The target is an HMA domain-containing protein from Prunus, with this sequence: MKQKITIEAQIQCDKCRSQAMKIAVAEDGVISVAFQGPNRDKMVITGDGVDAADMAKSLRKKLGYADLVSVEEITEKKA

The binder is a nanobody, which starts as: DVQLQASGGGSVQAGGSLRLSCVASQNVSSLPNQGWYRQVPGSQRERVALIYGDITIDAGSVEGRFTISRDNAKNSIYLQMNNLKPEDSAVYYCRATSDRIYWGQGTQVTVSS

Computed backbone of the complex, before any changes:
Amino acid sequence: MKQKITIEAQIQCDKCRSQAMKIAVAEDGVISVAFQGPNRDKMVITGDGVDAADMAKSLRKKLGYADLVSVEEITEKKA
Amino acid sequence: DVQLQASGGGSVQAGGSLRLSCVASQNVSSLPNQGWYRQVPGSQRERVALIYGDITIDAGSVEGRFTISRDNAKNSIYLQMNNLKPEDSAVYYCRATSDRIYWGQGTQVTVSS
Repeated sequence: MKQKITIEAQIQCDKCRSQAMKIAVAEDGVISVAFQGPNRDKMVITGDGVDAADMAKSLRKKLGYADLVSVEEITEKKA
Repeated sequence: DVQLQASGGGSVQAGGSLRLSCVASQNVSSLPNQGWYRQVPGSQRERVALIYGDITIDAGSVEGRFTISRDNAKNSIYLQMNNLKPEDSAVYYCRATSDRIYWGQGTQVTVSS
């Protein structure tokens, strides 16, 4: 299942952002990770078969706050 | 689709080294997340190393003995395995994750004591 996962986390420095990146890419199935929002504290993850709840748990454990905002199924769109 | 060809497995004595190679059919710089996995019969595949851009991650179970690397000019990723132990014996698979998960065929690593 291909997904777009959005997690809001407490990311307030570049070191924290790097740690969040390492945690996210370590999850099985992650394709890409991006930071969005004015404070670059919204993580947008594209993946296939990713356990979004486990990812949020791992991020929360390291960063203190991580909220799983959404998980959207992505259907292929190349025709 | 991405095609992956893994090679470099073989038999070695404990303490030895092997270097696994995985050649991709597409430019590896367009495949941001790549890794090496291993599997013994009856178990799930275990990730032993991952590379994402400049970030590398290895499993605690390999105790720092394995190093993943990438050569974009050769469309390849590698796994350098040092100080091999019998418990490292497994079929090793490379994986690339892009629009979906792609697996290479496996290469057998056998470490004898």

This starting design has no reliably predicted place on the target. All structures and changes in binding described here come from computation, and none has been measured. Each variant is made from the working design, the best one so far. Residues are numbered sequentially along each chain, not by an antibody scheme.

What happens when the binder changes Tyr52 to Phe and Ile55 to Val in CDR2, and Asp99 to Thr in CDR3?

The combination is predicted to be damaging. It removes a ring hydroxyl, a methyl group and a negative charge, but neither design settles convincingly on the target, so contacts cannot explain the result.

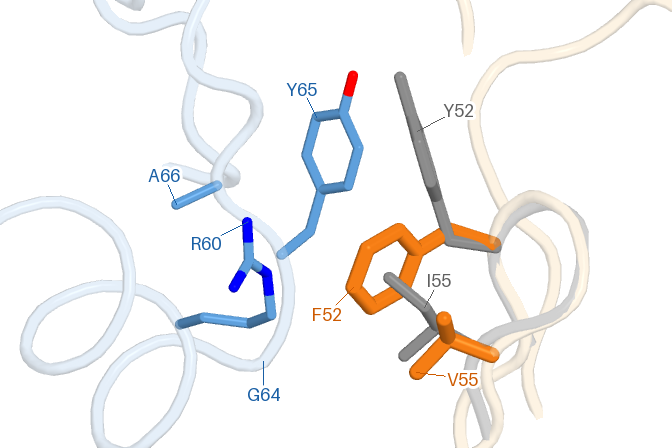
Tyr52 to Phe and Ile55 to Val, with the old binder laid onto the new pose, old side chains gray, new ones orange, and target Arg60, Tyr65 and Ala66 blue. The close-ups each come from a single predicted structure, whose polar contacts are dashed; the text counts only contacts that most of the models share.

How does the binder fare with Asn33 to Glu in CDR1, Ile57 to Ser in CDR2 and Asp99 to Ser?

The modelled interaction gets weaker. A negative charge effectively moves from CDR3 to CDR1, and CDR2 loses a hydrophobic side chain. The placement remains too uncertain to say which matters.

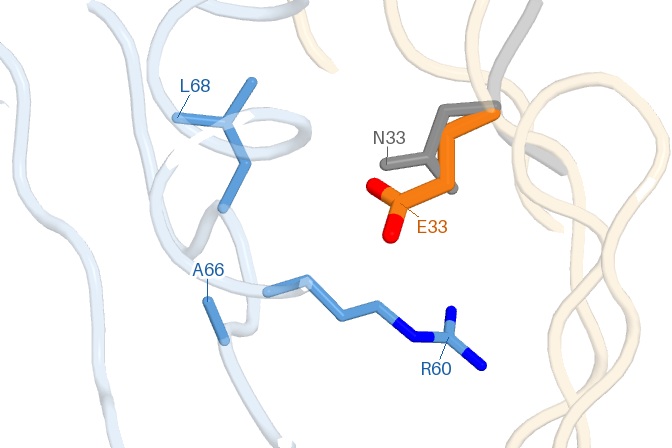
Asn33 to Glu with target Arg60, Ala66 and Leu68, the old binder laid onto the new pose.

What about Pro32 to Asn in CDR1, with Tyr52 to Gln and Ile57 to Val?

These mutations are predicted to be damaging. Replacing proline frees the backbone, and CDR2 loses nonpolar bulk, but there are still no dependable contacts to interpret.

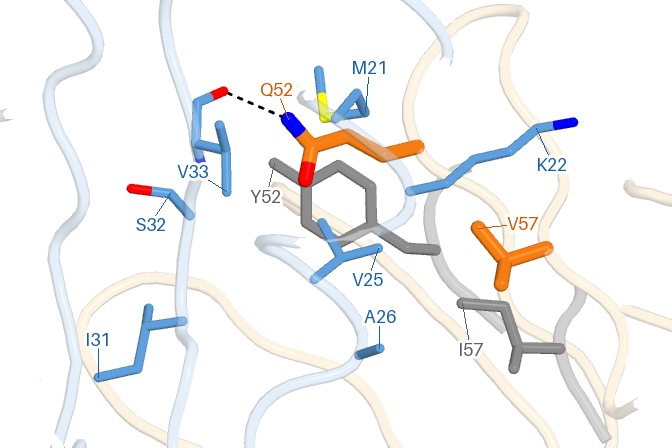
Tyr52 to Gln and Ile57 to Val with target Met21, Lys22, Val25 and Ala26.

What comes of pairing Asn33 to Leu with Tyr52 to Met?

Predicted binding weakens, and the starting sequence remains the working design. Both new side chains are hydrophobic, yet together they fail to establish a clear binding site.

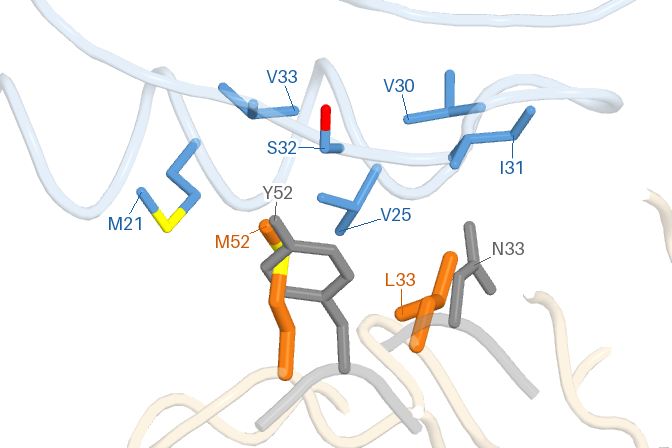
Tyr52 to Met and Asn33 to Leu with target Met21, Val25, Val30 and Ile31.

What follows from Pro32 to Asn and Asn33 to Ile, together with Arg100 to Trp in CDR3?

This variant is predicted to be advantageous and becomes the working design. The binder now has a defined pose. Its Ile33 rests against target Val25, Val30 and Ile31, a hydrophobic patch spanning helix, loop and strand. Binder Trp100 lies against target Lys2 and Asp48, while binder Asn32 only grazes target Ile31 and Ser32.

Isoleucine plausibly suits the patch better than polar asparagine, and tryptophan offers a broad surface without setting a positive charge beside a lysine. The mutations arrive together, so none can take the credit alone.

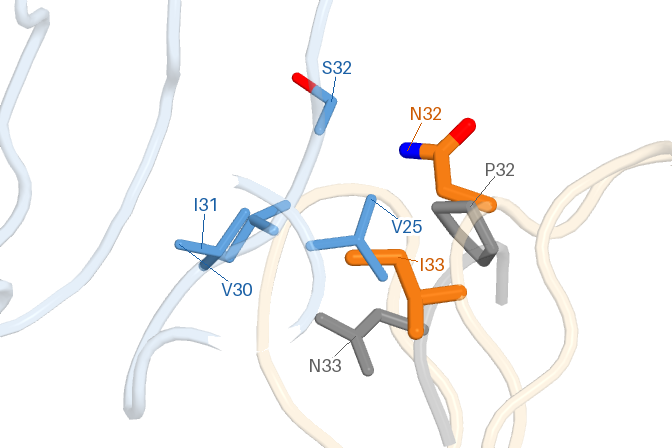
Asn33 to Ile and Pro32 to Asn with target Val25, Val30, Ile31 and Ser32.

What is the effect of Leu50 to Val and Tyr52 to Ala, both in CDR2?

The modelled interaction gets stronger, and both mutations are kept. Binder Val50 meets target Val25, as leucine does. The small Ala52 only brushes that residue, giving up the tyrosine's packing against target Met21 and Val25 and its hydrogen bond to the target's Val33 backbone.

Elsewhere, binder Asn32 gains a hydrogen bond to the backbone of target Ile31, and Tyr37 in the binder's framework gains both packing and a hydrogen bond with target Asp28. Less bulk in CDR2 may let these other parts settle closer.

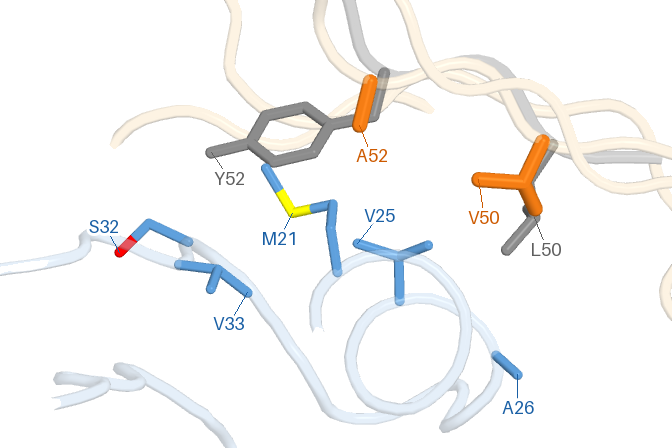
Tyr52 to Ala and Leu50 to Val with target Met21, Val25 and Val33.

What if CDR3 takes Arg95 to Lys and Ile101 to Asp?

The pair is predicted to be severely damaging, and the pose becomes uncertain. In the working design, Arg95 hydrogen-bonds to the backbone of target Asp28, and binder Ile101 covers target Gly29 and Ile31. Lysine may lack the geometry for that bond, and aspartate would bring a charge to a nonpolar surface.

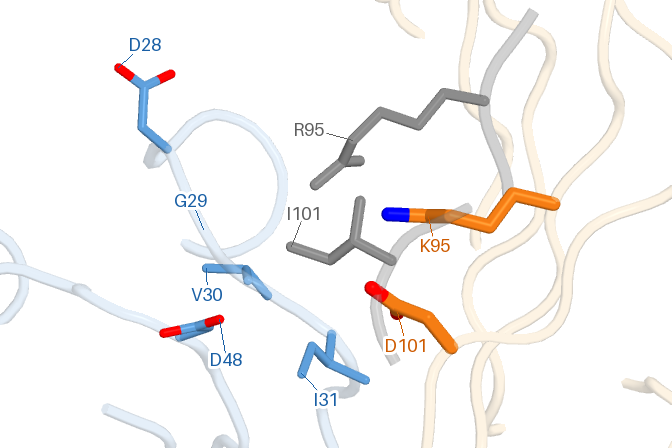
Ile101 to Asp and Arg95 to Lys with target Asp28, Gly29 and Ile31.

How do Asn32 to Ser, Ile33 to Asn and, in CDR3, Ser98 to Gly affect the design?

The modelled interaction gets much weaker, with no clear placement left. Binder Asn32's hydrogen bond and Ile33's hydrophobic packing are both at stake, and a polar residue probably fits the target's valines poorly. Binder Ser98 hardly reaches target Ile31, though glycine could loosen its loop.

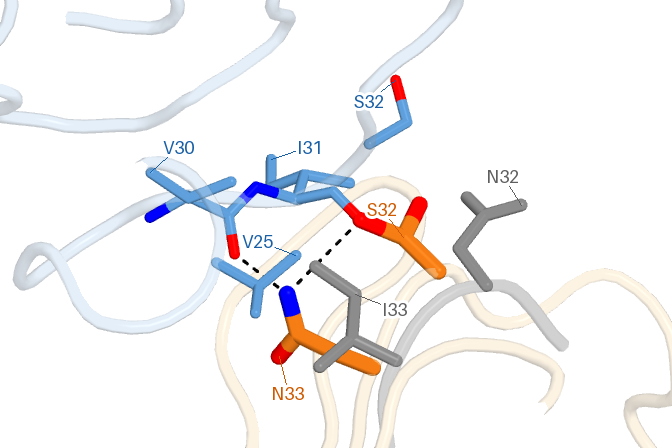
Ile33 to Asn and Asn32 to Ser with target Val25, Val30, Ile31 and Ser32.

And Asn32 to Pro, Ile33 to Ser and Trp100 to Arg?

Predicted binding weakens sharply, and the binder loses its defined seat. Proline cannot donate asparagine's hydrogen bond, and serine offers the hydrophobic patch little. Arginine replaces a ring lying against target Lys2, Ile31 and Asp48. Any of these could contribute.

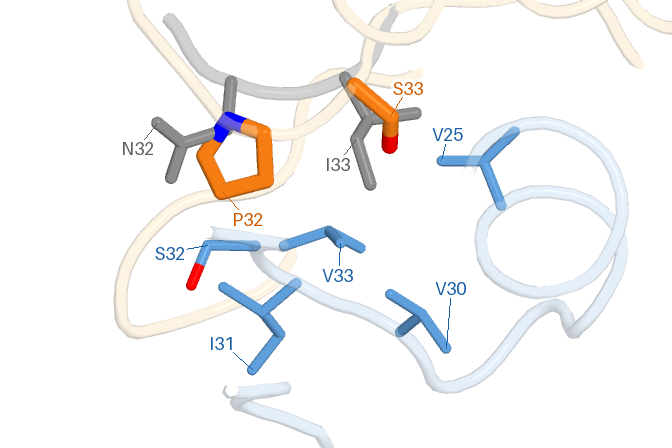
Ile33 to Ser and Asn32 to Pro with target Val25, Val30 and Ile31, the variant laid onto the earlier pose.

Where do Thr56 to Ile and Ile57 to Val in CDR2, plus Ser98 to Tyr, take the design?

They are predicted to be advantageous and are carried forward. Binder positions 56 and 98 still only skim target Lys22 and Ile31, respectively. Binder Val57 keeps its contact with target Lys22 but no longer reaches Val25 or Ala26 on the same helix. Binder Trp100 trades target Asp48 for Lys78, and binder Ile33 stops packing against target Ile31. These shifts do not readily explain the gain.

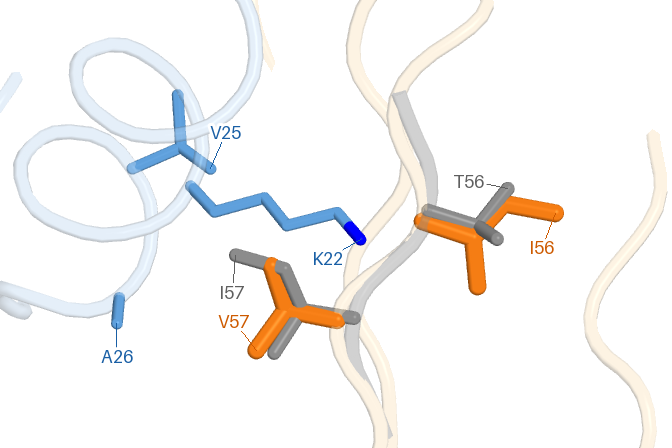
Ile57 to Val and Thr56 to Ile with target Lys22, Val25 and Ala26.

What do Thr97 to Ser, Asp99 to Ala and Tyr102 to Arg do in CDR3?

They make the modelled interaction far weaker and leave the pose unresolved. Binder Thr97 both lies against target Ile31 and hydrogen-bonds to its backbone, so losing threonine's methyl group may matter. Binder Asp99 bonds to target Lys2 through its own backbone, which alanine also has, and binder Tyr102 makes no lasting contact, so their roles are less clear.

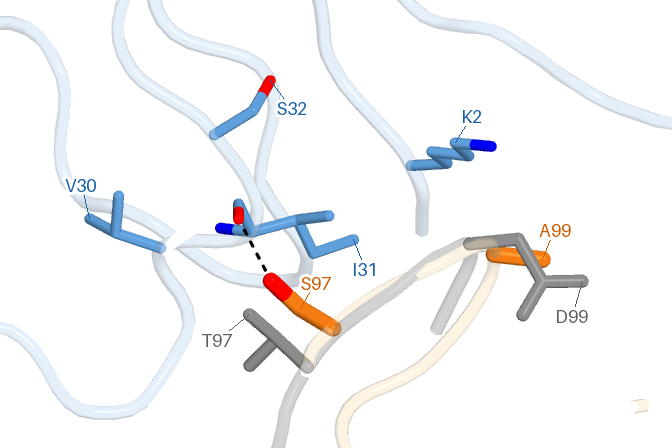
Thr97 to Ser and Asp99 to Ala with target Lys2, Ile31 and Ser32.

What is predicted for Asn32 to Pro, Ala52 to Thr and Arg95 to Leu?

This variant is expected to be highly damaging, and it cannot be placed reliably. Proline and leucine cannot supply the side-chain hydrogen bonding that asparagine and arginine offer the target backbone at Ile31 and Asp28. Threonine might also crowd target Met21 and Val25, which alanine just reaches.

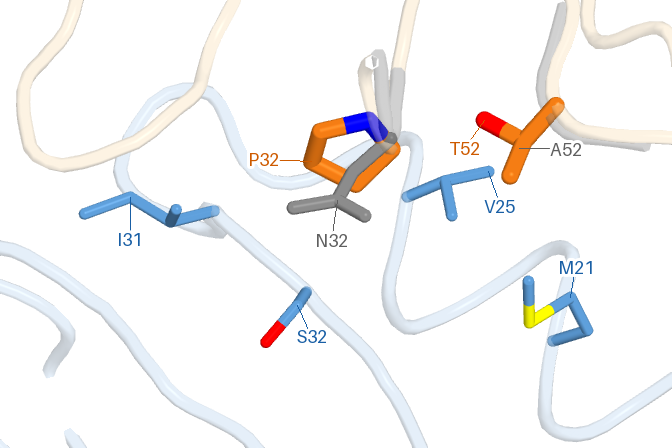
Asn32 to Pro and Ala52 to Thr with target Met21, Val25 and Ile31, the variant laid onto the earlier pose.

How about Val28 to Ile and Asn32 to Tyr in CDR1, with Asp58 to Tyr in CDR2?

The modelled interaction strengthens, and all three join the working design. Binder Tyr32 stays against target Ser32 but lacks asparagine's bond to the target's Ile31 backbone, so that bond appears dispensable here. Binder Trp100 leaves target Lys78 and gains a hydrogen bond to target Glu76, which may help. Binder positions 28 and 58 make no consistent contact before or after, so any effect of theirs is probably indirect.

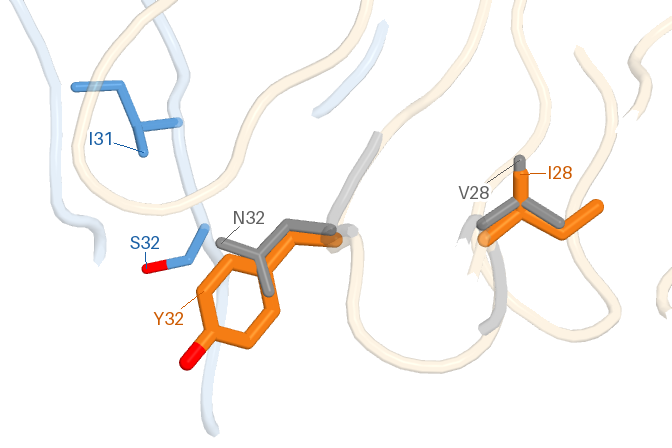
Asn32 to Tyr and Val28 to Ile with target Ile31 and Ser32.

What results from Ile33 to Val, Thr97 to Leu and Ile101 to Leu?

The set is predicted to be very damaging, leaving no trustworthy pose. Valine shortens the side chain that meets target Val25 and Val30. The leucines remove a hydroxyl beside target Ile31 and alter the branching over target Gly29 and Ile31. Hydrophobic character alone seems insufficient here.

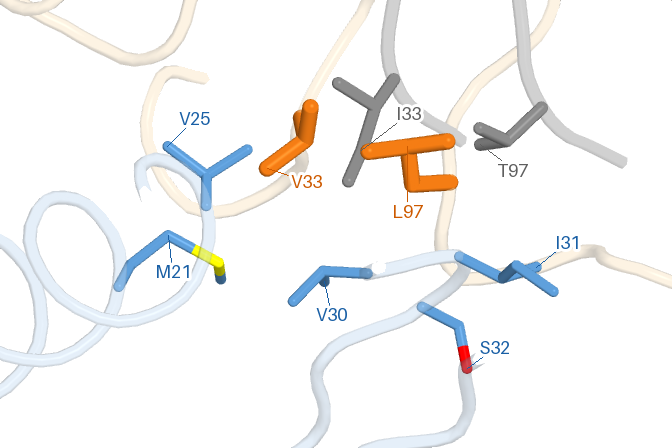
Ile33 to Val and Thr97 to Leu with target Val25, Val30 and Ile31.

How does the binder respond to Ile55 to Val, Thr97 to Asp and Ile101 to Met?

Its modelled interaction gets much weaker, and it adopts a different pose. Binder position 55 keeps target Lys22 but loses Ser18 and Met21 along the helix. Binder Asp97 has no stable contact, and binder Met101 meets target Lys77 in place of Gly29 and Ile31. Losing both holds on target Ile31 may underlie the shift.

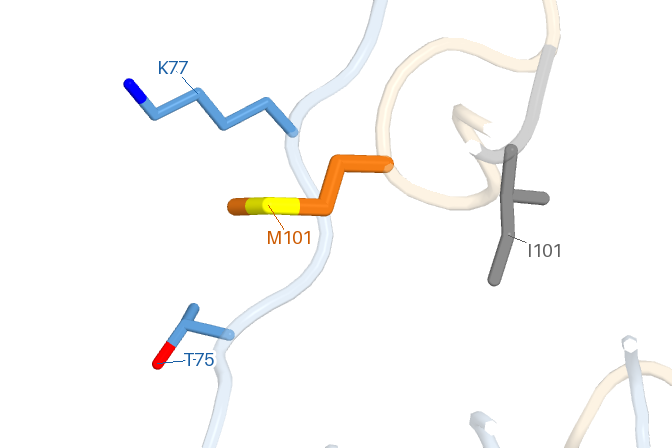
Ile101 to Met with target Thr75 and Lys77, the old binder laid onto the new pose.

What if Ile55 to Val comes with Thr97 to Glu and Asp99 to Ser?

Predicted binding is far weaker, and the placement is in doubt. Valine offers the target helix less surface, while a long, charged glutamate probably cannot reproduce threonine's close fit against target Ile31. Serine's share is unclear.

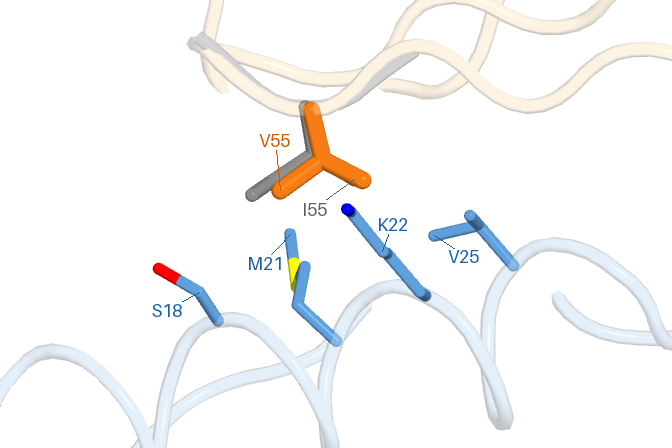
Ile55 to Val with target Ser18, Met21 and Lys22, the variant laid onto the earlier pose.

What happens with Tyr32 to His, Asp99 to Met and Trp100 to Tyr?

These mutations are predicted to be strongly damaging, and no settled pose emerges. Smaller rings replace those lying against target Ser32 and against target Lys2 and Glu76. Tyrosine may match neither tryptophan's breadth nor its hydrogen bond to Glu76, and methionine could disturb the backbone that bonds to target Lys2.

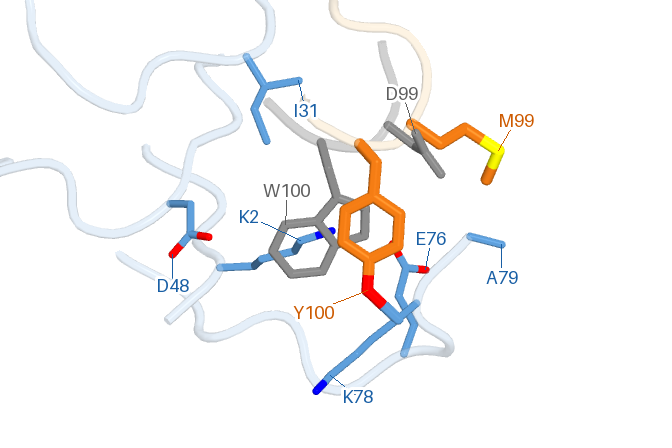
Trp100 to Tyr and Asp99 to Met with target Lys2, Asp48, Glu76 and Lys78.

What about Ala52 to Val, Ile55 to Leu and Asp99 to Asn?

The modelled interaction weakens greatly, and the binder's position becomes unclear. Valine adds bulk near target Met21 and Val25, and leucine reshapes the contact with the same helix, so a poorer fit is plausible. Asparagine could keep the backbone bond to target Lys2 but removes a nearby opposite charge.

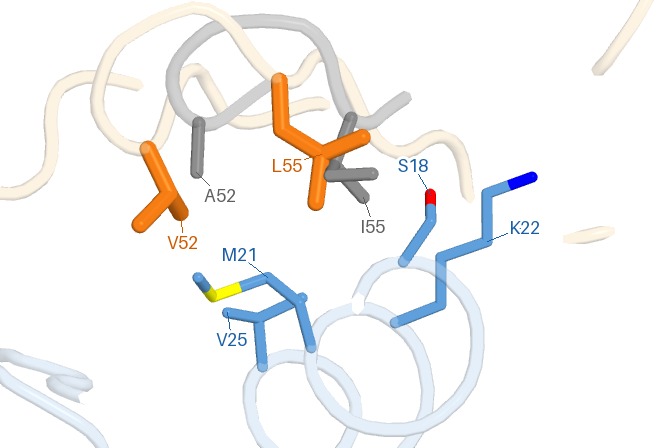
Ile55 to Leu and Ala52 to Val with target Ser18, Met21, Lys22 and Val25.

Which design comes out best overall?

It is the working design carrying Ile28, Tyr32, Ile33, Val50, Ala52, Ile56, Val57, Tyr58, Tyr98 and Trp100. Its predicted binding is far better than the starting design's, with moderate confidence in the interface. Its sequence is: DVQLQASGGGSVQAGGSLRLSCVASQNISSLYIQGWYRQVPGSQRERVAVIAGDIIVYAGSVEGRFTISRDNAKNSIYLQMNNLKPEDSAVYYCRATYDWIYWGQGTQVTVSS

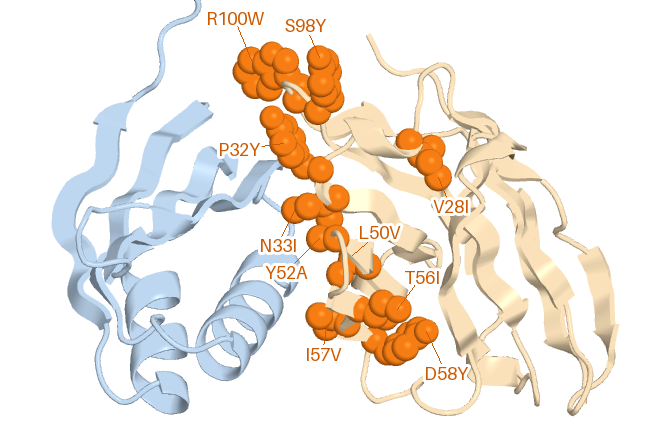
The whole final complex, with the target pale blue, the binder pale orange and side chains that differ from the start as orange spheres.

What does this target want from a binder?

The predictions favor closely fitting hydrophobic side chains along the target's helix and the loop after it. Binder Ile33 meets target Val25 and Val30, binder Val50 meets target Val25, and binder Ile55 and Val57 share target Lys22, with Ile55 extending to target Ser18 and Met21. A small Ala52 in the binder appears to leave room for this fit.

They also favor hydrogen-bond donors facing the target's polar groups: binder Tyr37 to target Asp28, and binder Arg47, Arg95 and Thr97 to the target backbone at Ala26, Asp28 and Ile31, respectively. Binder Ile101 covers target Gly29 and Ile31, and binder Tyr32 rests on target Ser32. The binder's Asp99 backbone bonds to target Lys2, while its broad Trp100 ring spans target Lys2 and Glu76.

The predictions disfavor variants with polar residues at binder position 33, acidic ones at 97 or 101, or replacements for Arg95 or Trp100. Even conservative swaps of Ile33, Ile55, Thr97 and Ile101 occur only in variants that fare worse, as do all changes to Asp99. Every variant combines mutations, so these preferences for single positions remain inferences.